A binder to this site on a bacterial Activator of Hsp90 ATPase homologue 1/2-like C-terminal domain-containing protein faces a mixed chemical problem. Nonpolar side chains lie among acidic, basic and amide groups, and covering the former means displacing water from the latter, which then need new partners.

Target sequence: MSVSSVLPSGDQATVSVTVTVEPAVAFEVFTQETDLWWRRGLRYRLAGRRPGSLCFEPSVGGRLFESFETPSGTHVHEAGRVTVWQPPSRLVFTWRNANFSAEDDTEVEVLFEPTTSGTRVTVQHRGWSALRPGHPARHGLDGAEFSRMIGLWWGELMTGLRERIETRGAD

Starting nanobody: QVQLQESGGGLVQPGGSLRLSCAASGSISSIYKMGWYRQPPGKQREWVATILNNGLTWYADSVKGRFAISRDNAKNTVYLQMNDLKPEDTAVYYCNAIGRRVSSWGQGTQVTVSS

Here is the predicted structure of the unmutated complex.
């Protein structure tokens, strides 16, 4: 019998950035200015580069939703639901790709931890291994490749968050 | 800084209507979004409605179809039209503005729905 220490391959990714504002401000920018820093394009939004908005409803049970215009009117996609709302330090929300079925969910936890000169913002996106084998959201990637792909995806978003914070207050 | 002043609260019968106003002054060109929150007696402050500078609006489930948020950019004022009011709508209502600066809050205006 062999015992091995196995990281949860393909289940999660963790990304951190450091920002130069206190946790309450970082939490506010993350949750209240989401549309301003969440990158555009089909890699990041259903609307792609079309006009649209991505917003949190700021409460437990609130949505993370994307809204954009279609020929038949305004389309609203619920990307997730808030399960923990603890400013300034902690946010948890579910995440659902457009191709998820009703029983599929993943979870995003965001921690806002003080540092000497600001805040470390850490995103952990987990629960991917509970998706059925061959789920299209896994892109046919093995566990390590998938975790790396999700980590790169969040890395680009977190760079956007840092950039937004750096330009904030340039009025 | 942005300063916010709410007005329009009062006592109203169930089924009645009120319109709240939130006048913004100061560094108002930096405002990205405004919203209404409320604090019912003995409860935590809860979100009610949001309006973005591009006109997109959305609402808490408890007020959908009864409340409408709007903005008059010429007057730098956001409104909350509250129709079909219920006793559970009783609260202090607060206006909030988010922009390039940290959030700003008004002092609140009391709404009481009682027969």
């Amino acid at each position: 019998m062999s015992v091995s220490s196995v990281l949860p391959s393909g289940d999660q990714a963790t990304v951190s950035v450091t920002v130069t504002v206190e946790p309450a401000v970082a939490f506010e920018v993350f949750t209240q200015e989401t549309d301003l820093w969440w990158r555009r394009g089909l890699r990041y939004r259903l609307a792609g580069r079309r006009p649209g908005s991505l917003c949190f409803e700021p409460s437990v049970g609130g949505r993370l939703f994307e809204s954009f215009e279609t020929p038949s009117g305004t389309h609203v996609h619920e990307a997730g639901r808030v399960t923990v709302w603890q400013p300034p330090s902690r946010l948890v929300f579910t995440w659902r790709n457009a191709n998820f079925s009703a029983e599929d969910d993943t979870e995003v936890e965001v921690l806002f931890e003080p540092t000497t000169s600001g805040t470390r913002v850490t995103v952990q996106h987990r629960g991917w291994s509970a998706l059925r084998p061959g789920h299209p959201a896994r892109h046919g990637l093995d566990g390590a490749e998938f975790s790396r792909m999700i980590g790169l995806w969040w890395g680009e978003l977190m760079t956007g968050l840092r950039e937004r914070i750096e330009t904030r207050g340039a009025d | 800084q942005v300063q916010l002043q709410e007005s329009g609260g009062g006592l109203v019968q169930p089924g009645g209507s009120l319109r709240l106003s939130c006048a913004a002054s100061g560094s108002i060109s930096s405002i990205y979004k405004m919203g209404w929150y409320r604090q019912p007696p003995g409860k935590q402050r809860e979100w009610v409605a949001t309006i973005l500078n591009n006109g997109l609006t959305w609402y808490a489930d408890s007020v959908k179809g009864r409340f409408a948020i709007s903005r008059d950019n010429a007057k730098n004022t956001v409104y909350l039209q509250m129709n079909d009011l219920k006793p559970e709508d009783t609260a202090v209502y607060y206006c909030n503005a988010i922009g390039r600066r940290v959030s700003s809050w008004g002092q609140g205006t009391q709404v009481t729905v009682s027969s």

None of these binders has been made or assayed, so all structures and outcomes are computed. Numbering is sequential along each chain, and residues belong to the binder unless marked as the target's.

At the start, Y32 and K33 in CDR1 and I98 in CDR3 meet the target's helical Q32 and L36. In CDR2, L56 and W58 cover target strand residues, while framework W47 rests against target E57 and P58. This is our first working design, the one each new design is built from and compared with until something improves on it.

The first design makes I98N and V102Q in CDR3, and predicted affinity is lower. I98 had packed against target Q32 and V102 had grazed target R168, but the variant cannot be placed reliably. Loss of nonpolar contact at 98 is one possible cause.

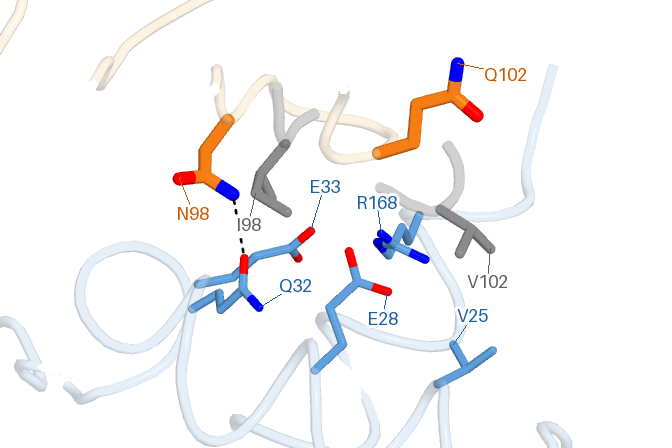
I98N and V102Q near target E28, Q32, E33 and R168, with old side chains gray, new ones orange and target residues blue. Throughout, dashed lines are the polar contacts of just the one model drawn; the discussion ignores those that don't recur across predictions.

With S30F in CDR1 and G99Q in CDR3, computed binding goes down. S30 had no lasting contact, and G99 only skimmed target E33, R164 and R168. Both replacements add bulk, but no trustworthy pose emerges to show whether that is the trouble.

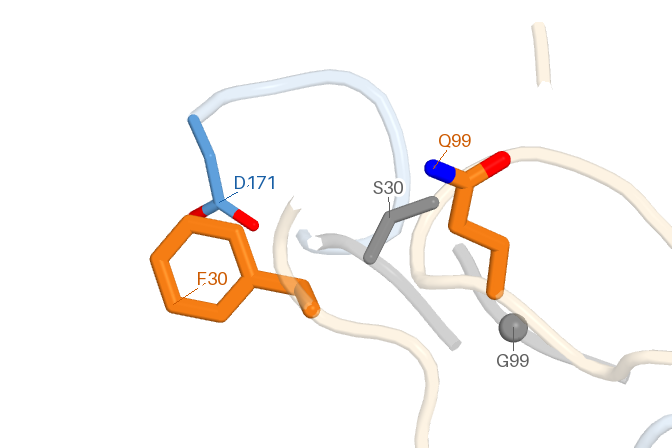
G99Q and S30F, shown with target D171.

Next come W58T in CDR2 and V102S in CDR3, and predicted binding is greatly improved. Tryptophan lay against target C55, E57 and F65. Threonine still packs against target E57 and F65 and adds hydrogen bonds to target E57 and R63, so its methyl and hydroxyl plausibly suit this border between aromatic and charged surface. Position 102 brushes target R168 either way, though its contribution cannot be separated out. Both replacements enter the working design.

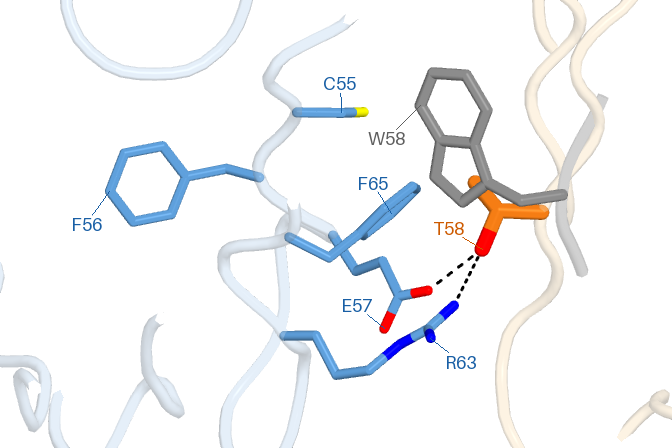
W58T among target C55, E57, R63 and F65.

The reversal T58W, combined with R100L in CDR3, is expected to hurt. Tryptophan recovers target C55 but gives up threonine's hydrogen bonds. The backbone hydrogen bond from position 100 to target R164 also disappears, as does L56's contact with target F65, so either replacement could be responsible.

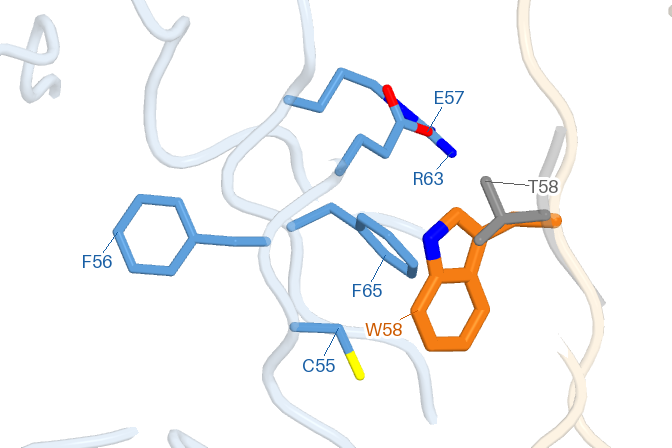
T58W beside target C55, E57, R63 and F65.

Pairing L52V in CDR2 with S103I in CDR3 lowers predicted affinity. Position 52 stays at the fringe of the interface, near target S53. Isoleucine at 103 replaces a hydrogen bond to target E28 with plain packing, probably a poor exchange beside a carboxylate.

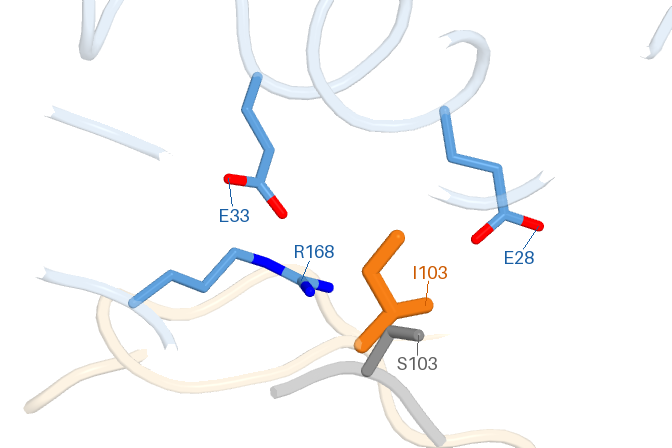
S103I with target E28, E33 and R168.

For K33S in CDR1 with L56T in CDR2, predicted binding is sharply reduced. Lysine hydrogen bonded to target Q32, including its backbone, whereas the short serine makes no stable contact. Threonine trades leucine's packing against target F65 and S67 for a hydrogen bond to the latter. The damage seems to spread, since framework Y37 loses its bond to target Q32 and I98 leaves target E33.

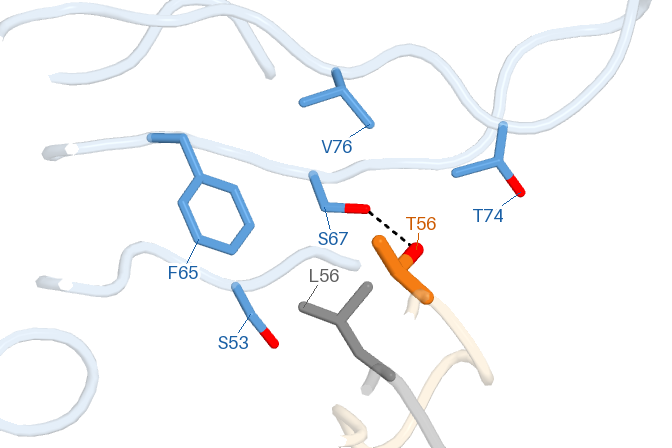
L56T near target F65, S67 and V76.

With Y32P in CDR1 and S103N in CDR3, computed binding goes up. Tyrosine packed against target D35 and L36, while proline only grazes the latter. Asparagine keeps serine's hydrogen bond to target E28. These contacts do not explain the gain, although proline might help by stiffening its loop. Both replacements are kept, and in the new working design L52 rests on target F65 and L56 on target F65 and V76.

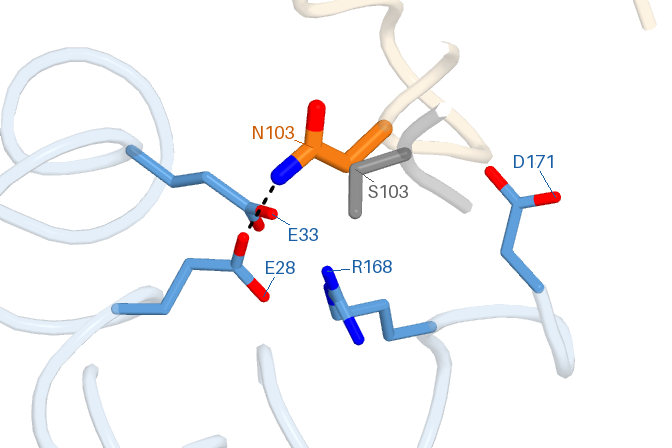
S103N alongside target E28, E33 and R168.

A design carrying L52Y in CDR2 and S104Y in CDR3 has much lower predicted affinity. Position 104 makes no steady contact before or after, while position 52 moves from target F65 to C55. N54 gains a hydrogen bond to target S53, but L56 leaves target V76 and meets target S67. The larger ring at 52 may be unsettling CDR2.

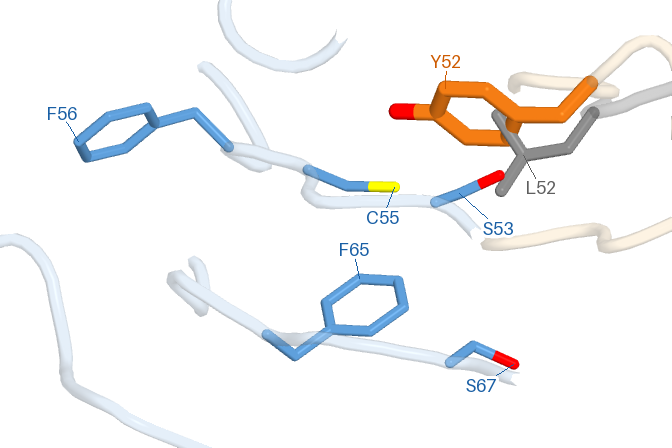
L52Y with target S53, C55 and F65.

With L56E and I98V, computed binding goes down steeply. L56 covered target F65 and V76 and I98 leaned on target E33, but the variant has no dependable pose. A carboxylate would probably be costly to bury against that nonpolar pair.

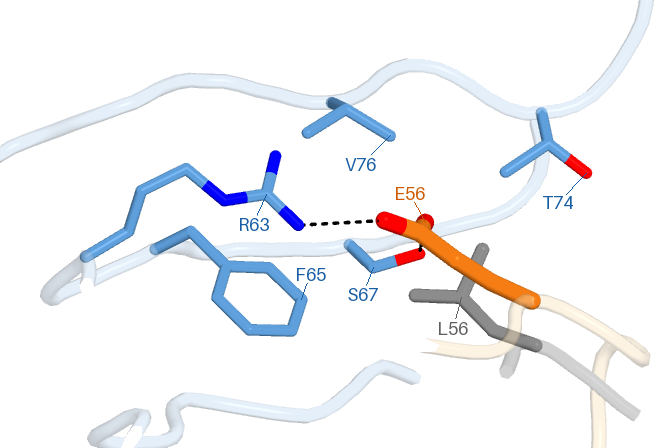
L56E near target F65, S67 and V76.

Two CDR2 replacements, L52D and T58S, are expected to hurt badly. Both old side chains touched target F65, and where the new ones sit is uncertain. Aspartate brings charge toward that ring and serine lacks threonine's methyl, so each could weaken the packing.

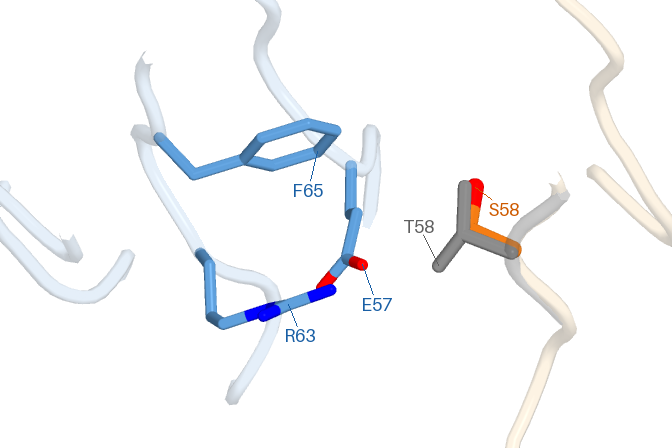
T58S with target E57, R63 and F65, the variant overlaid on the earlier design's pose.

G99W and R101L in CDR3 leave predicted binding greatly reduced. Tryptophan, like glycine, only skims target L36 and R164. Position 101 loses its backbone-to-backbone hydrogen bond with target G169, and L56 leaves target V76. New hydrogen bonds from N103 to target E33 and W105 to target E28 apparently fail to compensate.

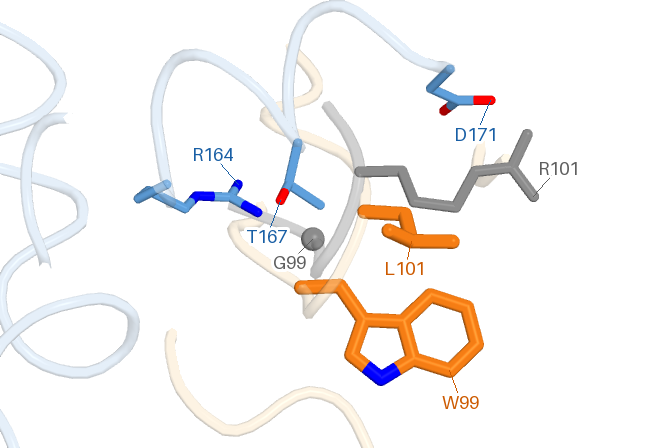
R101L and G99W beside target R164, T167 and D171.

When R100Q accompanies N103H, predicted affinity is far lower. The backbone bond from 100 to target R164 survives, and histidine still bonds to target E28 while packing against it and target Q32. Apart from L56 losing target V76, the contacts offer little explanation.

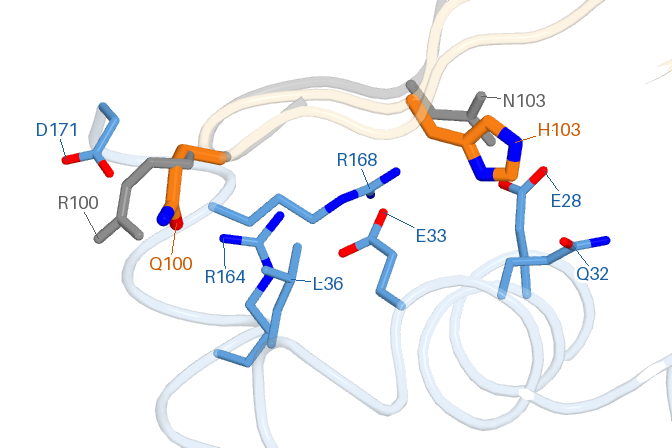
N103H and R100Q among target E28, Q32 and R164.

P32F together with L52W sends computed binding sharply down. Proline grazed target L36 and leucine lay on target F65. The large rings may not fit, but the modelled complex is too uncertain to tell.

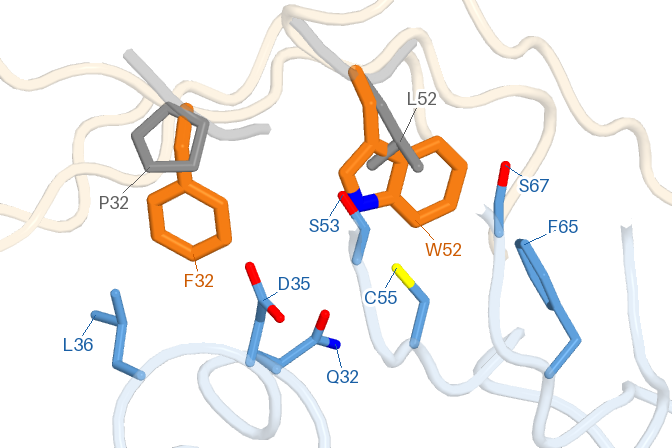
L52W and P32F near target L36, C55 and F65.

L56E returns, now with S102A, and predicted binding is greatly reduced. No reliable pose is found. Since S102 had no lasting contact, suspicion falls on putting a charge where leucine covered target F65 and V76.

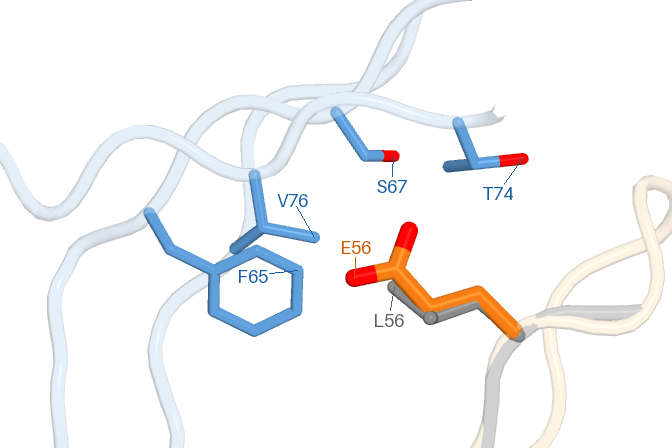
L56E with target F65 and V76, the variant overlaid on the earlier design's pose.

Combining K33S with N103G gives much lower predicted affinity. The hydrogen bonds to the backbone of target Q32 and to target E28 both vanish, and the binder adopts a different pose. These polar contacts may help set its orientation.

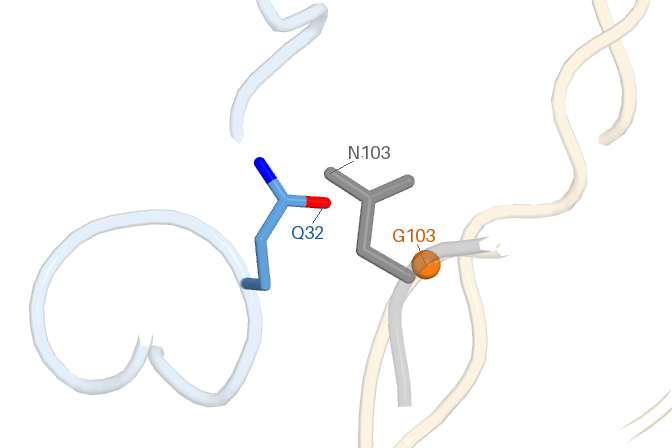
N103G near target Q32, the old binder overlaid on the new pose.

G99F with R100Y is expected to hurt. Position 100 keeps its backbone hydrogen bond to target R164, and position 99, formerly in light contact, adds another. The contacts leave this decline unexplained.

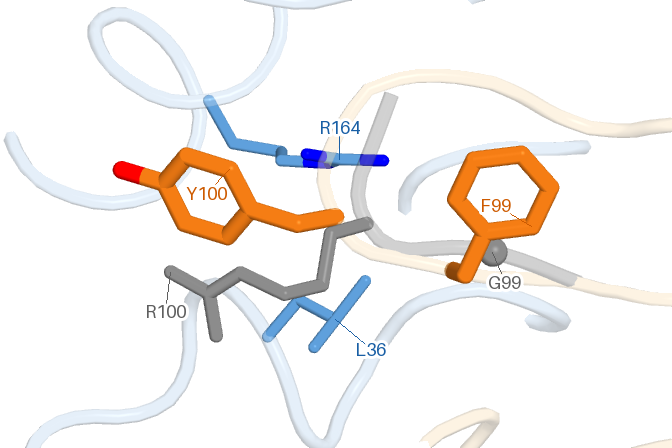
R100Y and G99F beside target L36 and R164.

For T58R with N103G, computed binding goes far down. The old residues bonded to target E57 and E28, respectively, and the variant cannot be confidently positioned. Arginine may be too long, or repelled by target R63, while glycine has no side chain to offer.

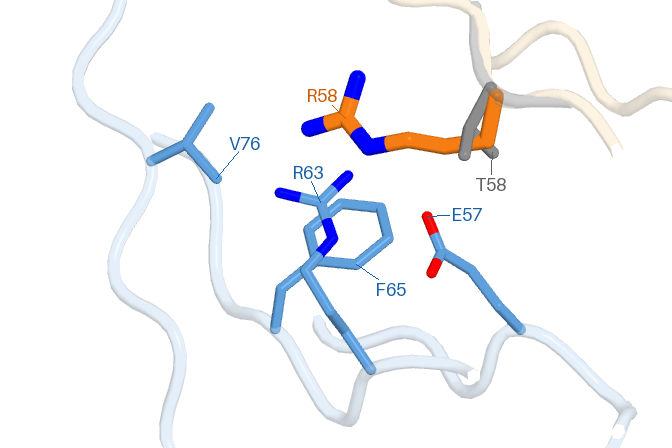
T58R with target E57, R63 and F65, the variant overlaid on the earlier design's pose.

With S102R and N103R, predicted affinity is much lower. R102 merely brushes target R168, while R103 replaces asparagine's hydrogen bond with a salt bridge to target E28. Added bulk and positive charge near target R168 may outweigh that pairing.

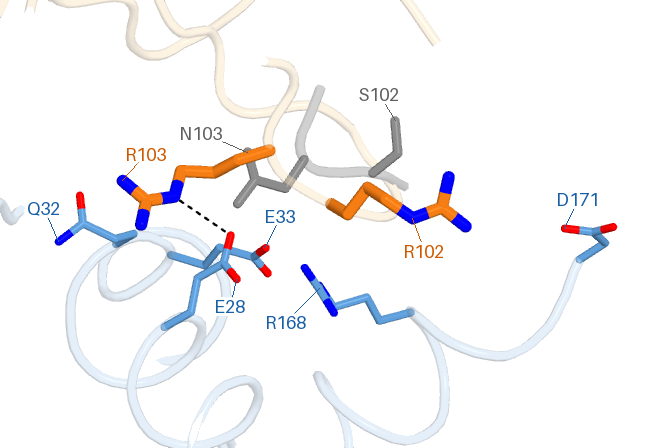
N103R and S102R among target E28, Q32 and R168.

The best design overall carries Y32P, W58T, V102S and S103N. Its interface is modelled with confidence, and its predicted affinity is far higher than at the start.

Final nanobody: QVQLQESGGGLVQPGGSLRLSCAASGSISSIPKMGWYRQPPGKQREWVATILNNGLTTYADSVKGRFAISRDNAKNTVYLQMNDLKPEDTAVYYCNAIGRRSNSWGQGTQVTVSS

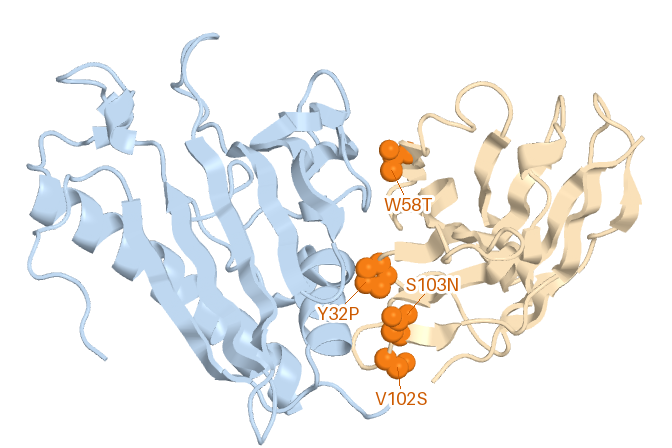
The whole final complex, target pale blue and binder pale orange, with side chains that differ from the start as orange spheres.

The predictions favor moderately sized side chains around target F65: leucines at 52 and 56, and at 58 a threonine that both packs and hydrogen bonds to target E57, with W47 alongside. On the helical side they favor K33 and Y37 bonding to target Q32, nonpolar I98 against target E33, and a small neutral donor such as asparagine at 103 for target E28. R100 and R101 bond through their backbones to target R164 and G169, and P32 and S102 need little contact.

Because replacements come in pairs, the warnings are inferences: avoid acidic or aromatic residues at 52, polar ones at 56, a short side chain at 33, and added bulk at 58, 99 or 103. An extra contact alone does not guarantee higher predicted affinity.